# Fitting a minibinder to a Flavobacteriales GAF domain protein

Let us begin with a phenylalanine. It is the only aromatic residue in the site we are looking at, a mostly helical surface on a GAF domain-containing protein from a Flavobacteriales bacterium. Facing it is a 63-residue minibinder. Every structure and binding effect we discuss is computed, not measured, and may be mistaken.

Target: MNLASPPLRDLAERLLAEERAPGEGASDPPVARVCGKLGALLSKLAGAAGYRSLLSRALALAQVEAPALKTLHVLPDGKLIGFYEATEGTHKEEFARSEVALVAQLLGLLNTFIGEPLTLQLVKEAWPEIVLDPSSDSPKT

Starting binder: MSEEEREELRERFREKMAELLREEMEEAEEEGDEEYAEEVREELENLDEIAENFVDKLEEIAQ

Predicted structure:
């Protein structure tokens, strides 16, 4: 089962870009920070076990297409680990695609739980300055 | 949200979360993680209240 539609992959790329740290060498990859921000909200909404279960399901879905993620595990507190092995054994571009896959599957899973409008509101809550374009229509000439 | 929309969201969330938590509990038991299995079981037992709080909190975000 694949919940990561192309629009959700585009959104995932946007969120990962918000968390990319070009300055100091961040100890966590962007995907860990994206999941952490969503996780803070989701844990308050669905409980710690609820968030862990959501993330574990999203990880399992993403691992189907992204072998680099197979070293990742979800700890009881909802934290992802195993990034050292994933990044050491994977080309940079492949790992970036793997990050997109994981975030997109989590967003797709949320869509099945609460629907897209509320999922986007959670994204906006976690990233208040993010610009989400609700319409692709340009002003007509 | 209307009361009907609240009830629909609560039931959808409760049903999907229950399915997910049961699966997670079974996996935790198979791995021998009894402490986590008990935490999941407790969340399942309190799921109706969790679902009510979930909807209340989402309404705060929507307004």
């Amino acid at each position: 089962m694949n919940l990561a539609s192309p629009p959700l992959r585009d959104l995932a790329e946007r969120l990962l870009a918000e968390e990319r740290a070009p300055g100091e060498g961040a100890s966590d990859p962007p995907v860990a920070r994206v999941c952490g921000k969503l996780g803070a909200l989701l844990s308050k909404l669905a409980g710690a076990a609820g968030y862990r279960s959501l993330l574990s399901r999203a990880l399992a879905l993403a691992q189907v297409e992204a072998p680099a993620l197979k070293t990742l595990h979800v700890l009881p507190d909802g934290k992802l680990i195993g990034f050292y092995e994933a990044t050491e054994g994977t080309h940079k571009e492949e790992f970036a695609r793997s990050e997109v896959a994981l975030v997109a599957q989590l967003l797709g899973l949320l869509n099945t739980f609460i629907g897209e409008p509320l999922t986007l509101q959670l994204v906006k809550e976690a990233w208040p300055e993010i610009v989400l374009d609700p319409s692709s229509d340009s002003p007509k000439t | 949200m209307s009361e009907e929309e609240r009830e629909e969201l609560r039931e959808r969330f409760r049903e999907k979360m229950a399915e997910l938590l049961r699966e997670e509990m079974e996996e935790a038991e198979e791995e021998g993680d009894e402490e986590y299995a008990e935490e999941v079981r407790e969340e399942l037992e309190n799921l109706d209240e969790i679902a009510e709080n979930f909807v209340d909190k989402l309404e705060e975000i929507a307004q």

That phenylalanine is the target's F113, and the binder's first helix lies against it, reaching on to target R52 and R57. The second helix runs back past target A49 and G50 toward L45 and L122. All edits are in the binder, and each mutant is built on the running best and compared with it.

## F13->Y / I61->T

Binder F13 rests on target A46 and F113, and I61 on target L122. If both edits are introduced, the predicted verdict for binding is impairment, so we keep the starting design. Y13 has the same partners, but T61 only brushes target Q121. A small polar side chain may cover this leucine-rich patch poorly, though the tyrosine could share the blame.

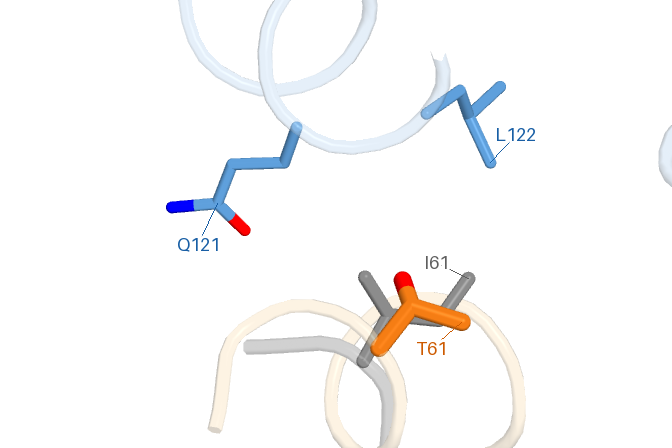
Binder edit I61->T near target Q121 and L122, with the old side chain gray, the new one orange and target residues blue. These views use one predicted model apiece and draw its polar contacts as dashes; the discussion ignores those that don't recur across predictions.

## R12->W / I61->D

Binder R12 leans on target F113, while I61 again starts against L122. Together, these edits are predicted to impair binding severely. The mutant cannot be placed reliably, so we have no new contacts to read. A charge beside leucine is plausibly costly, as is a bulky indole near F113.

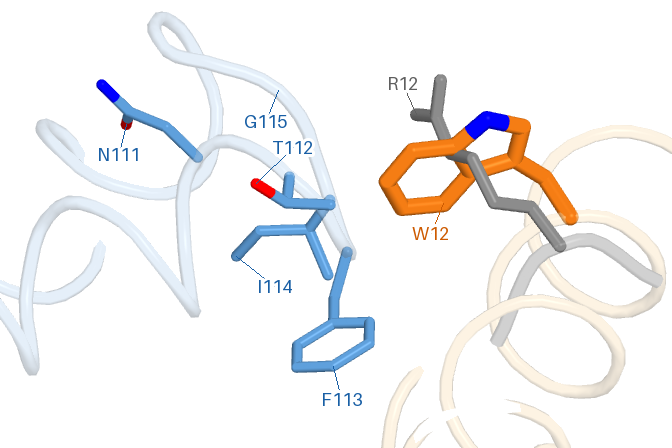
Binder edit R12->W with target N111 through G115.

## E24->M / E27->M

Binder E24 forms a salt bridge with target R52 and touches S53; E27 has no lasting partner. This mutant's predicted binding outperforms the running best, and we carry both edits forward. M24 keeps S53, and M27 makes no consistent contact. Notice that target R52 now pairs with binder D33 and E39. Perhaps those acids serve it better, although we cannot separate the two edits.

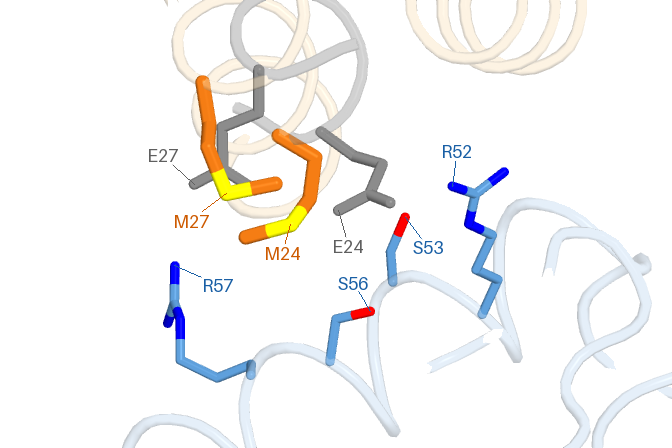
Binder edits E24->M / E27->M with target R52, S53, S56 and R57.

## F13->M / E43->R

Binder F13 contacts target A46 and F113. E43, in the second helix, lies on target A49 and hydrogen-bonds to the backbone of G50. The mutant's predicted grip loosens sharply, and we drop it. No dependable arrangement emerges. Arginine cannot accept a hydrogen bond as glutamate does, and it brings positive charge near target R52; losing the ring at 13 may also hurt.

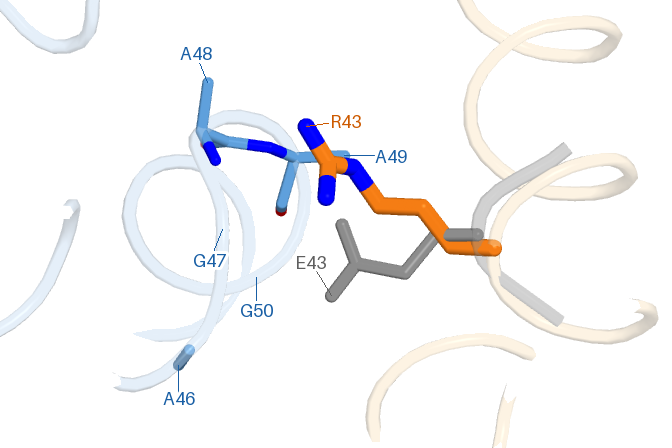
Binder edit E43->R with target A46 through G50, the mutant overlaid on the earlier design's pose.

## K16->F / E43->K

Binder K16 lies along target F113, and E43 sits at A49 and G50. With these edits, the computed verdict is severe impairment. The binder docks differently: F16 lands on target K44, L45 and L122, while K43 finds no regular partner. Charge reversal may undermine the original fit, or the new ring may favor another hydrophobic patch.

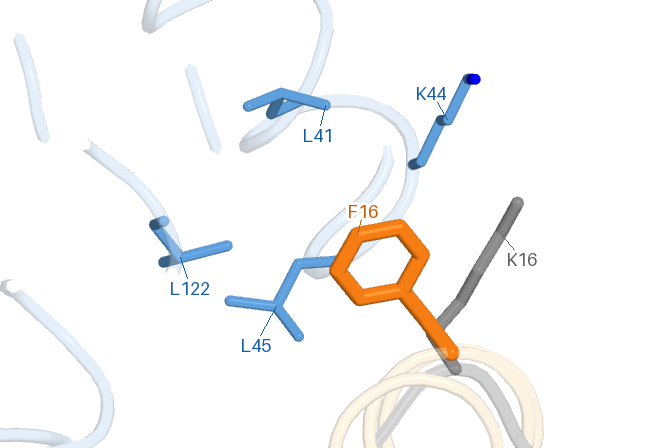
Binder edit K16->F with target L41, K44, L45 and L122, the two binders superimposed.

## Y36->L / L58->F

Binder Y36 lies against target R52 and hydrogen-bonds to S53, while L58 nestles against target L118 and L122. Introduced together, the edits greatly weaken predicted binding. The complex is too uncertain to show contacts. Leucine lacks the tyrosine's hydroxyl and flat face, and phenylalanine may crowd the target's leucines; either could be responsible.

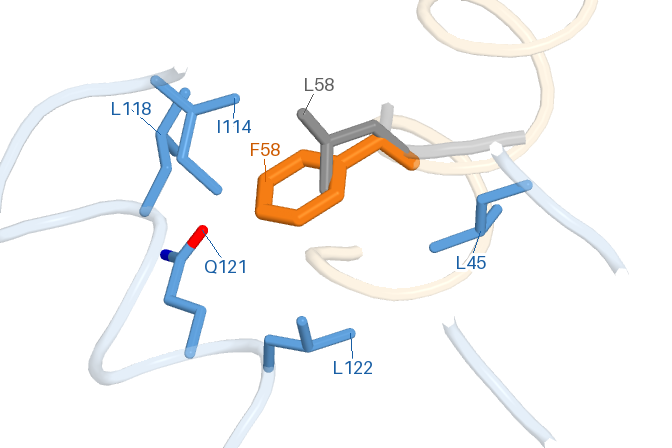
Binder edit L58->F with target L45, I114, L118, Q121 and L122.

## I61->Q / A62->F

In the running best, I61 touches target L45, L122 and E125, and A62 just reaches Q121. This mutant's predicted binding roughly parallels the running best, which stays in place. Q61 contacts target L41 and hydrogen-bonds to E125, while F62 spreads across Q121, L122 and E125. The ring may make up for the departing isoleucine. Binder E39 also loses its salt bridge to target R52.

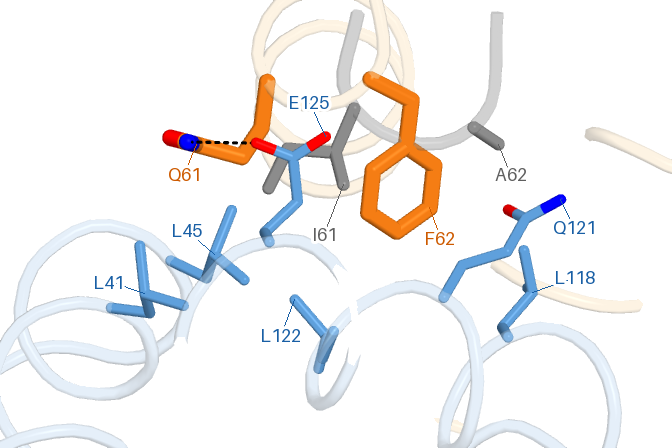
Binder edits I61->Q / A62->F with target L41, L45, L118, Q121, L122 and E125.

## E43->Q

Now a single edit, to the glutamate that meets target A49 and the G50 backbone. The predicted grip loosens dramatically. Q43 still touches A49, but the backbone hydrogen bond disappears, as does the bridge from binder E39 to target R52. Glutamine is almost the same shape as glutamate, so we can infer that the negative charge matters. That fits the arginine and lysine mutants too.

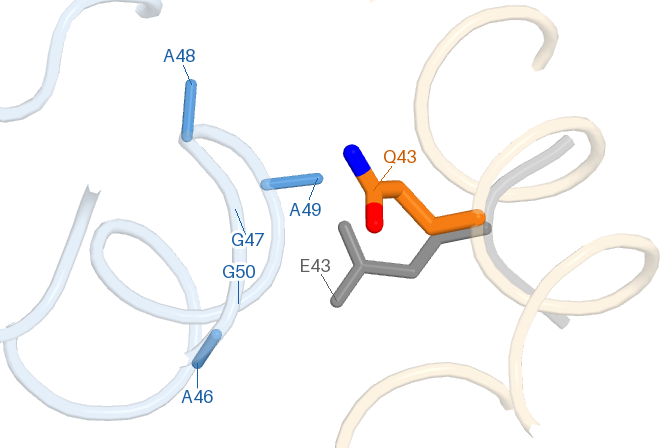
Binder edit E43->Q with target A46 through G50.

## M17->F / I61->L

Binder M17 sits among target G50, L54 and F113, and I61 among L45, L122 and E125. If we make these edits, the predicted verdict is heavy impairment. F17 trades target L54 for A46, which binder F13 lets go; L61 loses target L45, and the E39 salt bridge breaks. Both edits preserve hydrophobicity, so shape is the likelier problem, at either position.

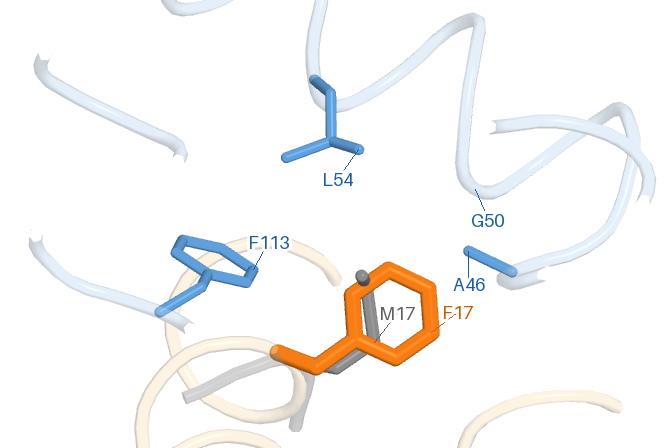
Binder edit M17->F with target A46, G50, L54 and F113.

## M17->Y / A62->L

We start again from M17 against target G50, L54 and F113, and A62 grazing Q121. These edits are predicted to improve binding greatly, and the mutant becomes the running best. Y17 contacts target G50 and F113, and L62 settles on Q121. Yet binder F13 and I50 leave target A46, and E43 loses its backbone hydrogen bond. Leucine's longer reach or tyrosine's hydroxyl may help, but the contacts do not explain so large a gain.

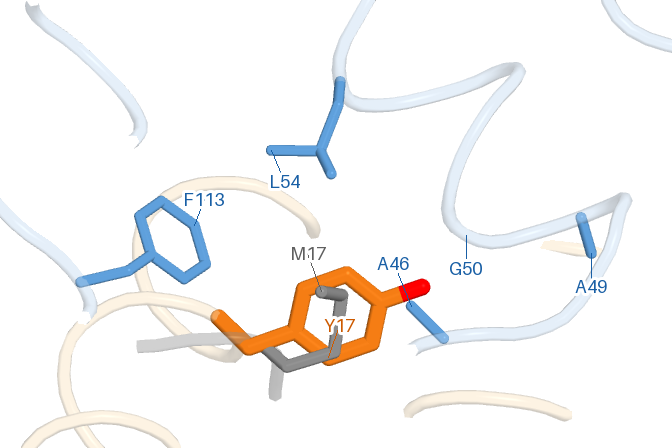
Binder edit M17->Y with target A46, A49, G50, L54 and F113.

## R12->F / E43->Y

Binder R12 now hydrogen-bonds to the backbone of target N111 and T112 and leans on F113. E43 only skims A49 and G50. The mutant's predicted binding falls far below the running best, with no trustworthy placement. Phenylalanine cannot donate arginine's hydrogen bonds, and removing the charge at 43 may be enough by itself.

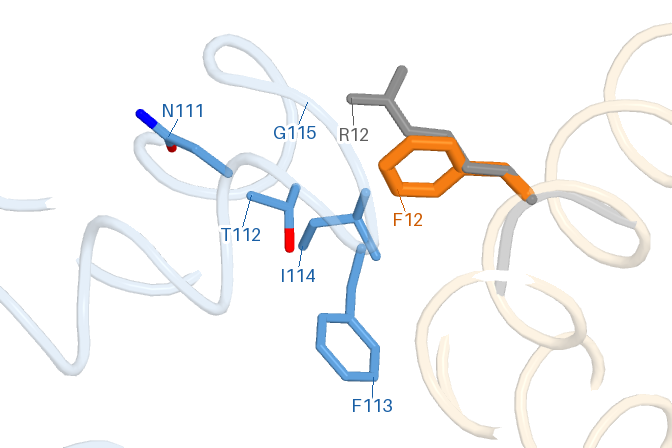
Binder edit R12->F with target N111 through G115, the mutant overlaid on the earlier design's pose.

## L20->V

Binder L20 touches target S53, L54, R57 and F113. With valine there, the predicted grip tightens, and we carry the edit forward. V20 keeps only R57 and F113, but look at its neighbors. Binder Y17 moves from target G50 to L54, and E43 hydrogen-bonds to both the G50 backbone and S53, although M24 leaves S53. The smaller side chain probably lets the surrounding residues seat better.

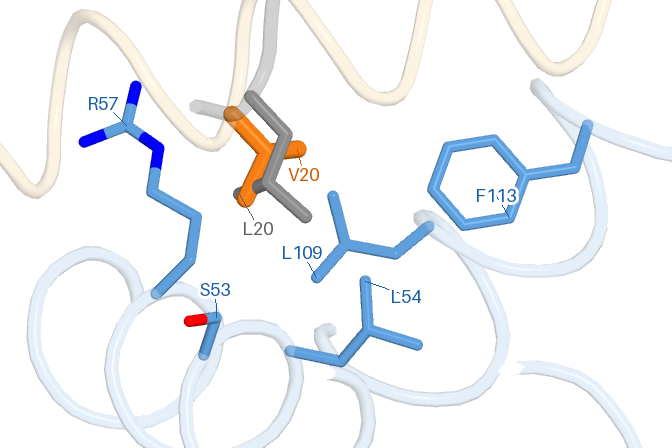
Binder edit L20->V with target S53, L54, R57, L109 and F113.

## F13->Y / L62->A

Binder F13 rests on target F113, and L62 on Q121 and L122. If both change, the computed verdict is severe impairment. Y13 keeps F113, while A62 hardly reaches target L118 and Q121, and nearby binder K57 and I61 lose target K44 and L41. Lost coverage at the helix end is a reasonable explanation, but Y13 has appeared in a weaker mutant before.

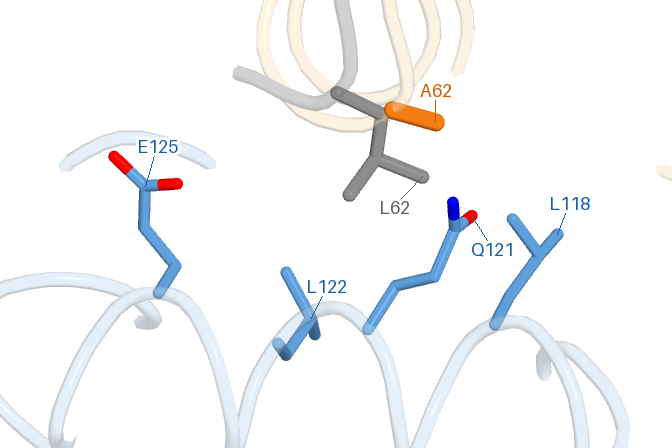
Binder edit L62->A with target L118, Q121, L122 and E125.

## K16->R / Y36->E

Binder K16 contacts target T112 and F113; Y36 lies on R52 and hydrogen-bonds to S53. The pair is predicted to impair binding, so we set it aside. R16 keeps the same partners, and E36 forms a salt bridge with R52. However, the hydrogen bond from position 36 is gone, and binder M24 slips off target S56 and R57. The new salt bridge may not repay the loss of the tyrosine.

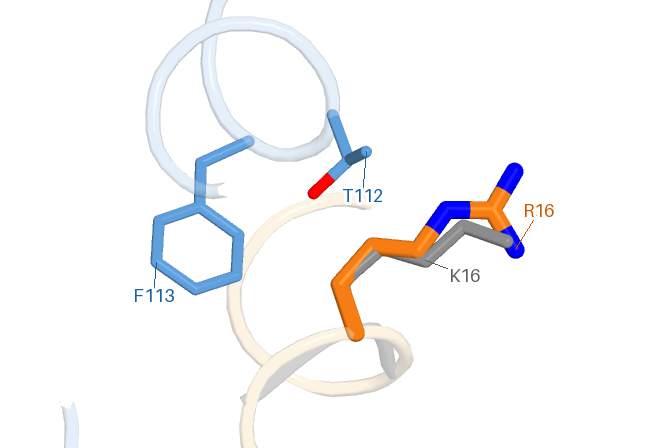
Binder edit K16->R with target T112 and F113.

## L21->Y / E39->W

Binder L21 is only just within reach of target S53, whereas E39 touches A49 and forms a salt bridge with R52. This mutant is predicted to underperform the running best by a wide margin. Its position on the target is unresolved. Removing R52's acidic partner is a likely cost, and two large rings may simply not fit.

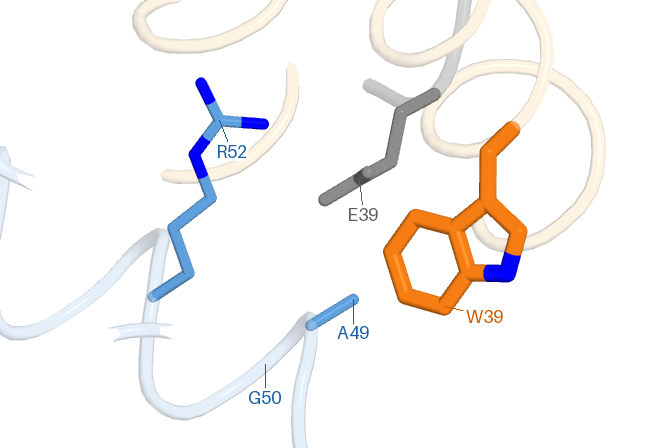
Binder edit E39->W with target A49, G50 and R52.

## M27->I / K57->T

Binder M27 grazes target A60, and K57 lies against target K44 and L45. The predicted grip neither tightens nor loosens appreciably, so we keep the running best. I27 and T57 both retain their partners. Position 27 seems peripheral, and position 57 may contribute through its carbon atoms more than its charge.

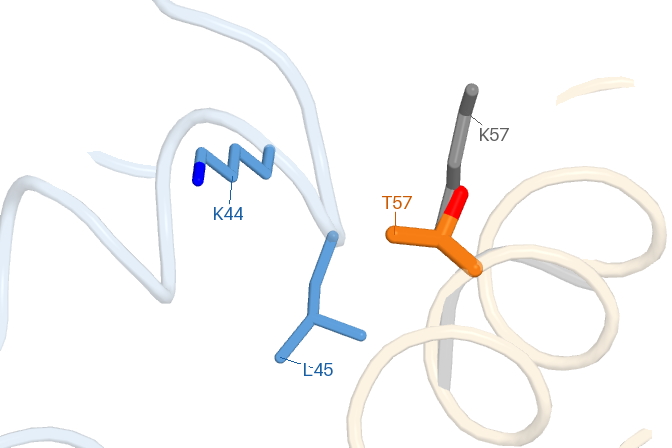
Binder edit K57->T with target K44 and L45.

## K16->E

Here we reverse the charge of the binder residue lying on target T112 and F113. The predicted verdict is essentially no change, and the lysine stays. E16 touches the same residues, suggesting that the aliphatic stem does the work. That also makes Y36->E the likelier cause of the decline in the K16->R / Y36->E mutant.

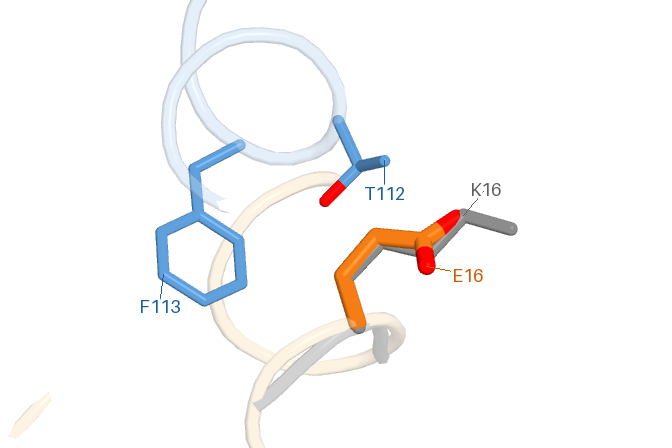
Binder edit K16->E with target T112 and F113.

## L62->Y

Binder L62 contacts target Q121 and L122. Putting tyrosine here impairs predicted binding, and we retain leucine. Y62 keeps Q121 but swaps L122 for L118, while binder K57, L58 and I61 lose target K44, L122 and L41, respectively. This ring may displace the helix end. Phenylalanine was tolerated here alongside Q61, so we cannot rule out every aromatic.

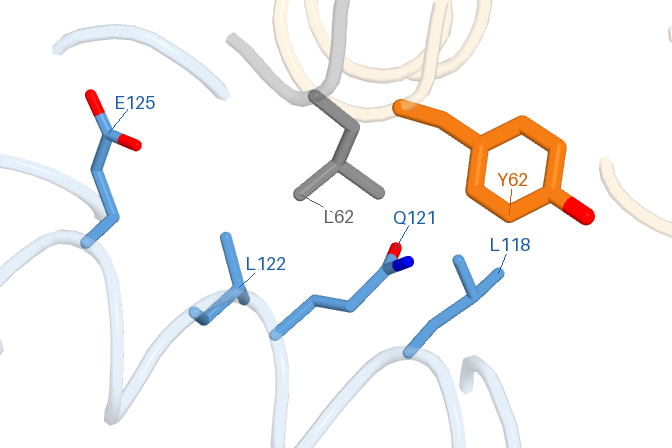
Binder edit L62->Y with target L118, Q121, L122 and E125.

## What this target wants

The best design overall carries M17->Y / L20->V / E24->M / E27->M / A62->L. It is predicted to bind far better than the start, with a confidently modelled interface.

Final binder: MSEEEREELRERFREKYAEVLREMMEMAEEEGDEEYAEEVREELENLDEIAENFVDKLEEILQ

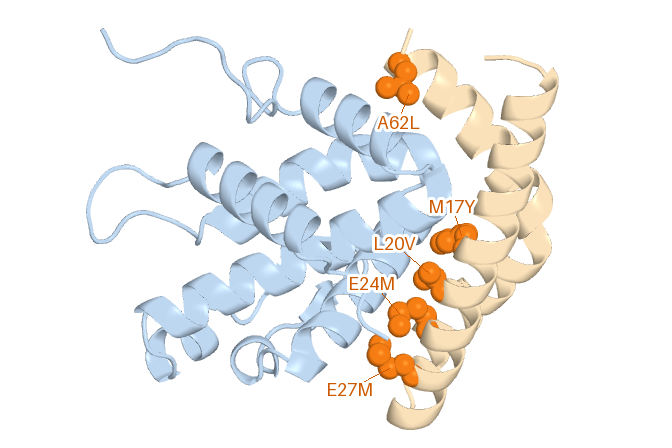
The final complex, with the target pale blue, the binder pale orange and side chains that differ from the start as orange spheres.

Let us return to target F113. The predictions favor surrounding it with binder R12, F13, the stem of residue 16 and a compact valine at 20, with Y17 next door on target L54. Either charge is tolerated at 16. Mutants replacing R12 or F13 all fare worse, though always with a second edit present.

In the middle of the site, the predictions favor acids and hydrogen bonds. Binder E43 is the clearest case, since even glutamine is a costly substitute. E39 and Y36 attend to target R52, while E23 and M24 meet target R57.

At the far end, they favor hydrophobic binder residues, F54, L58, I61 and L62, over the patch around target L45, Q121 and L122. The things to avoid are removing the charge at 43 and putting tyrosine at 62 and, less certainly, placing large rings at 12, 39 or 58 or small polar residues at 61.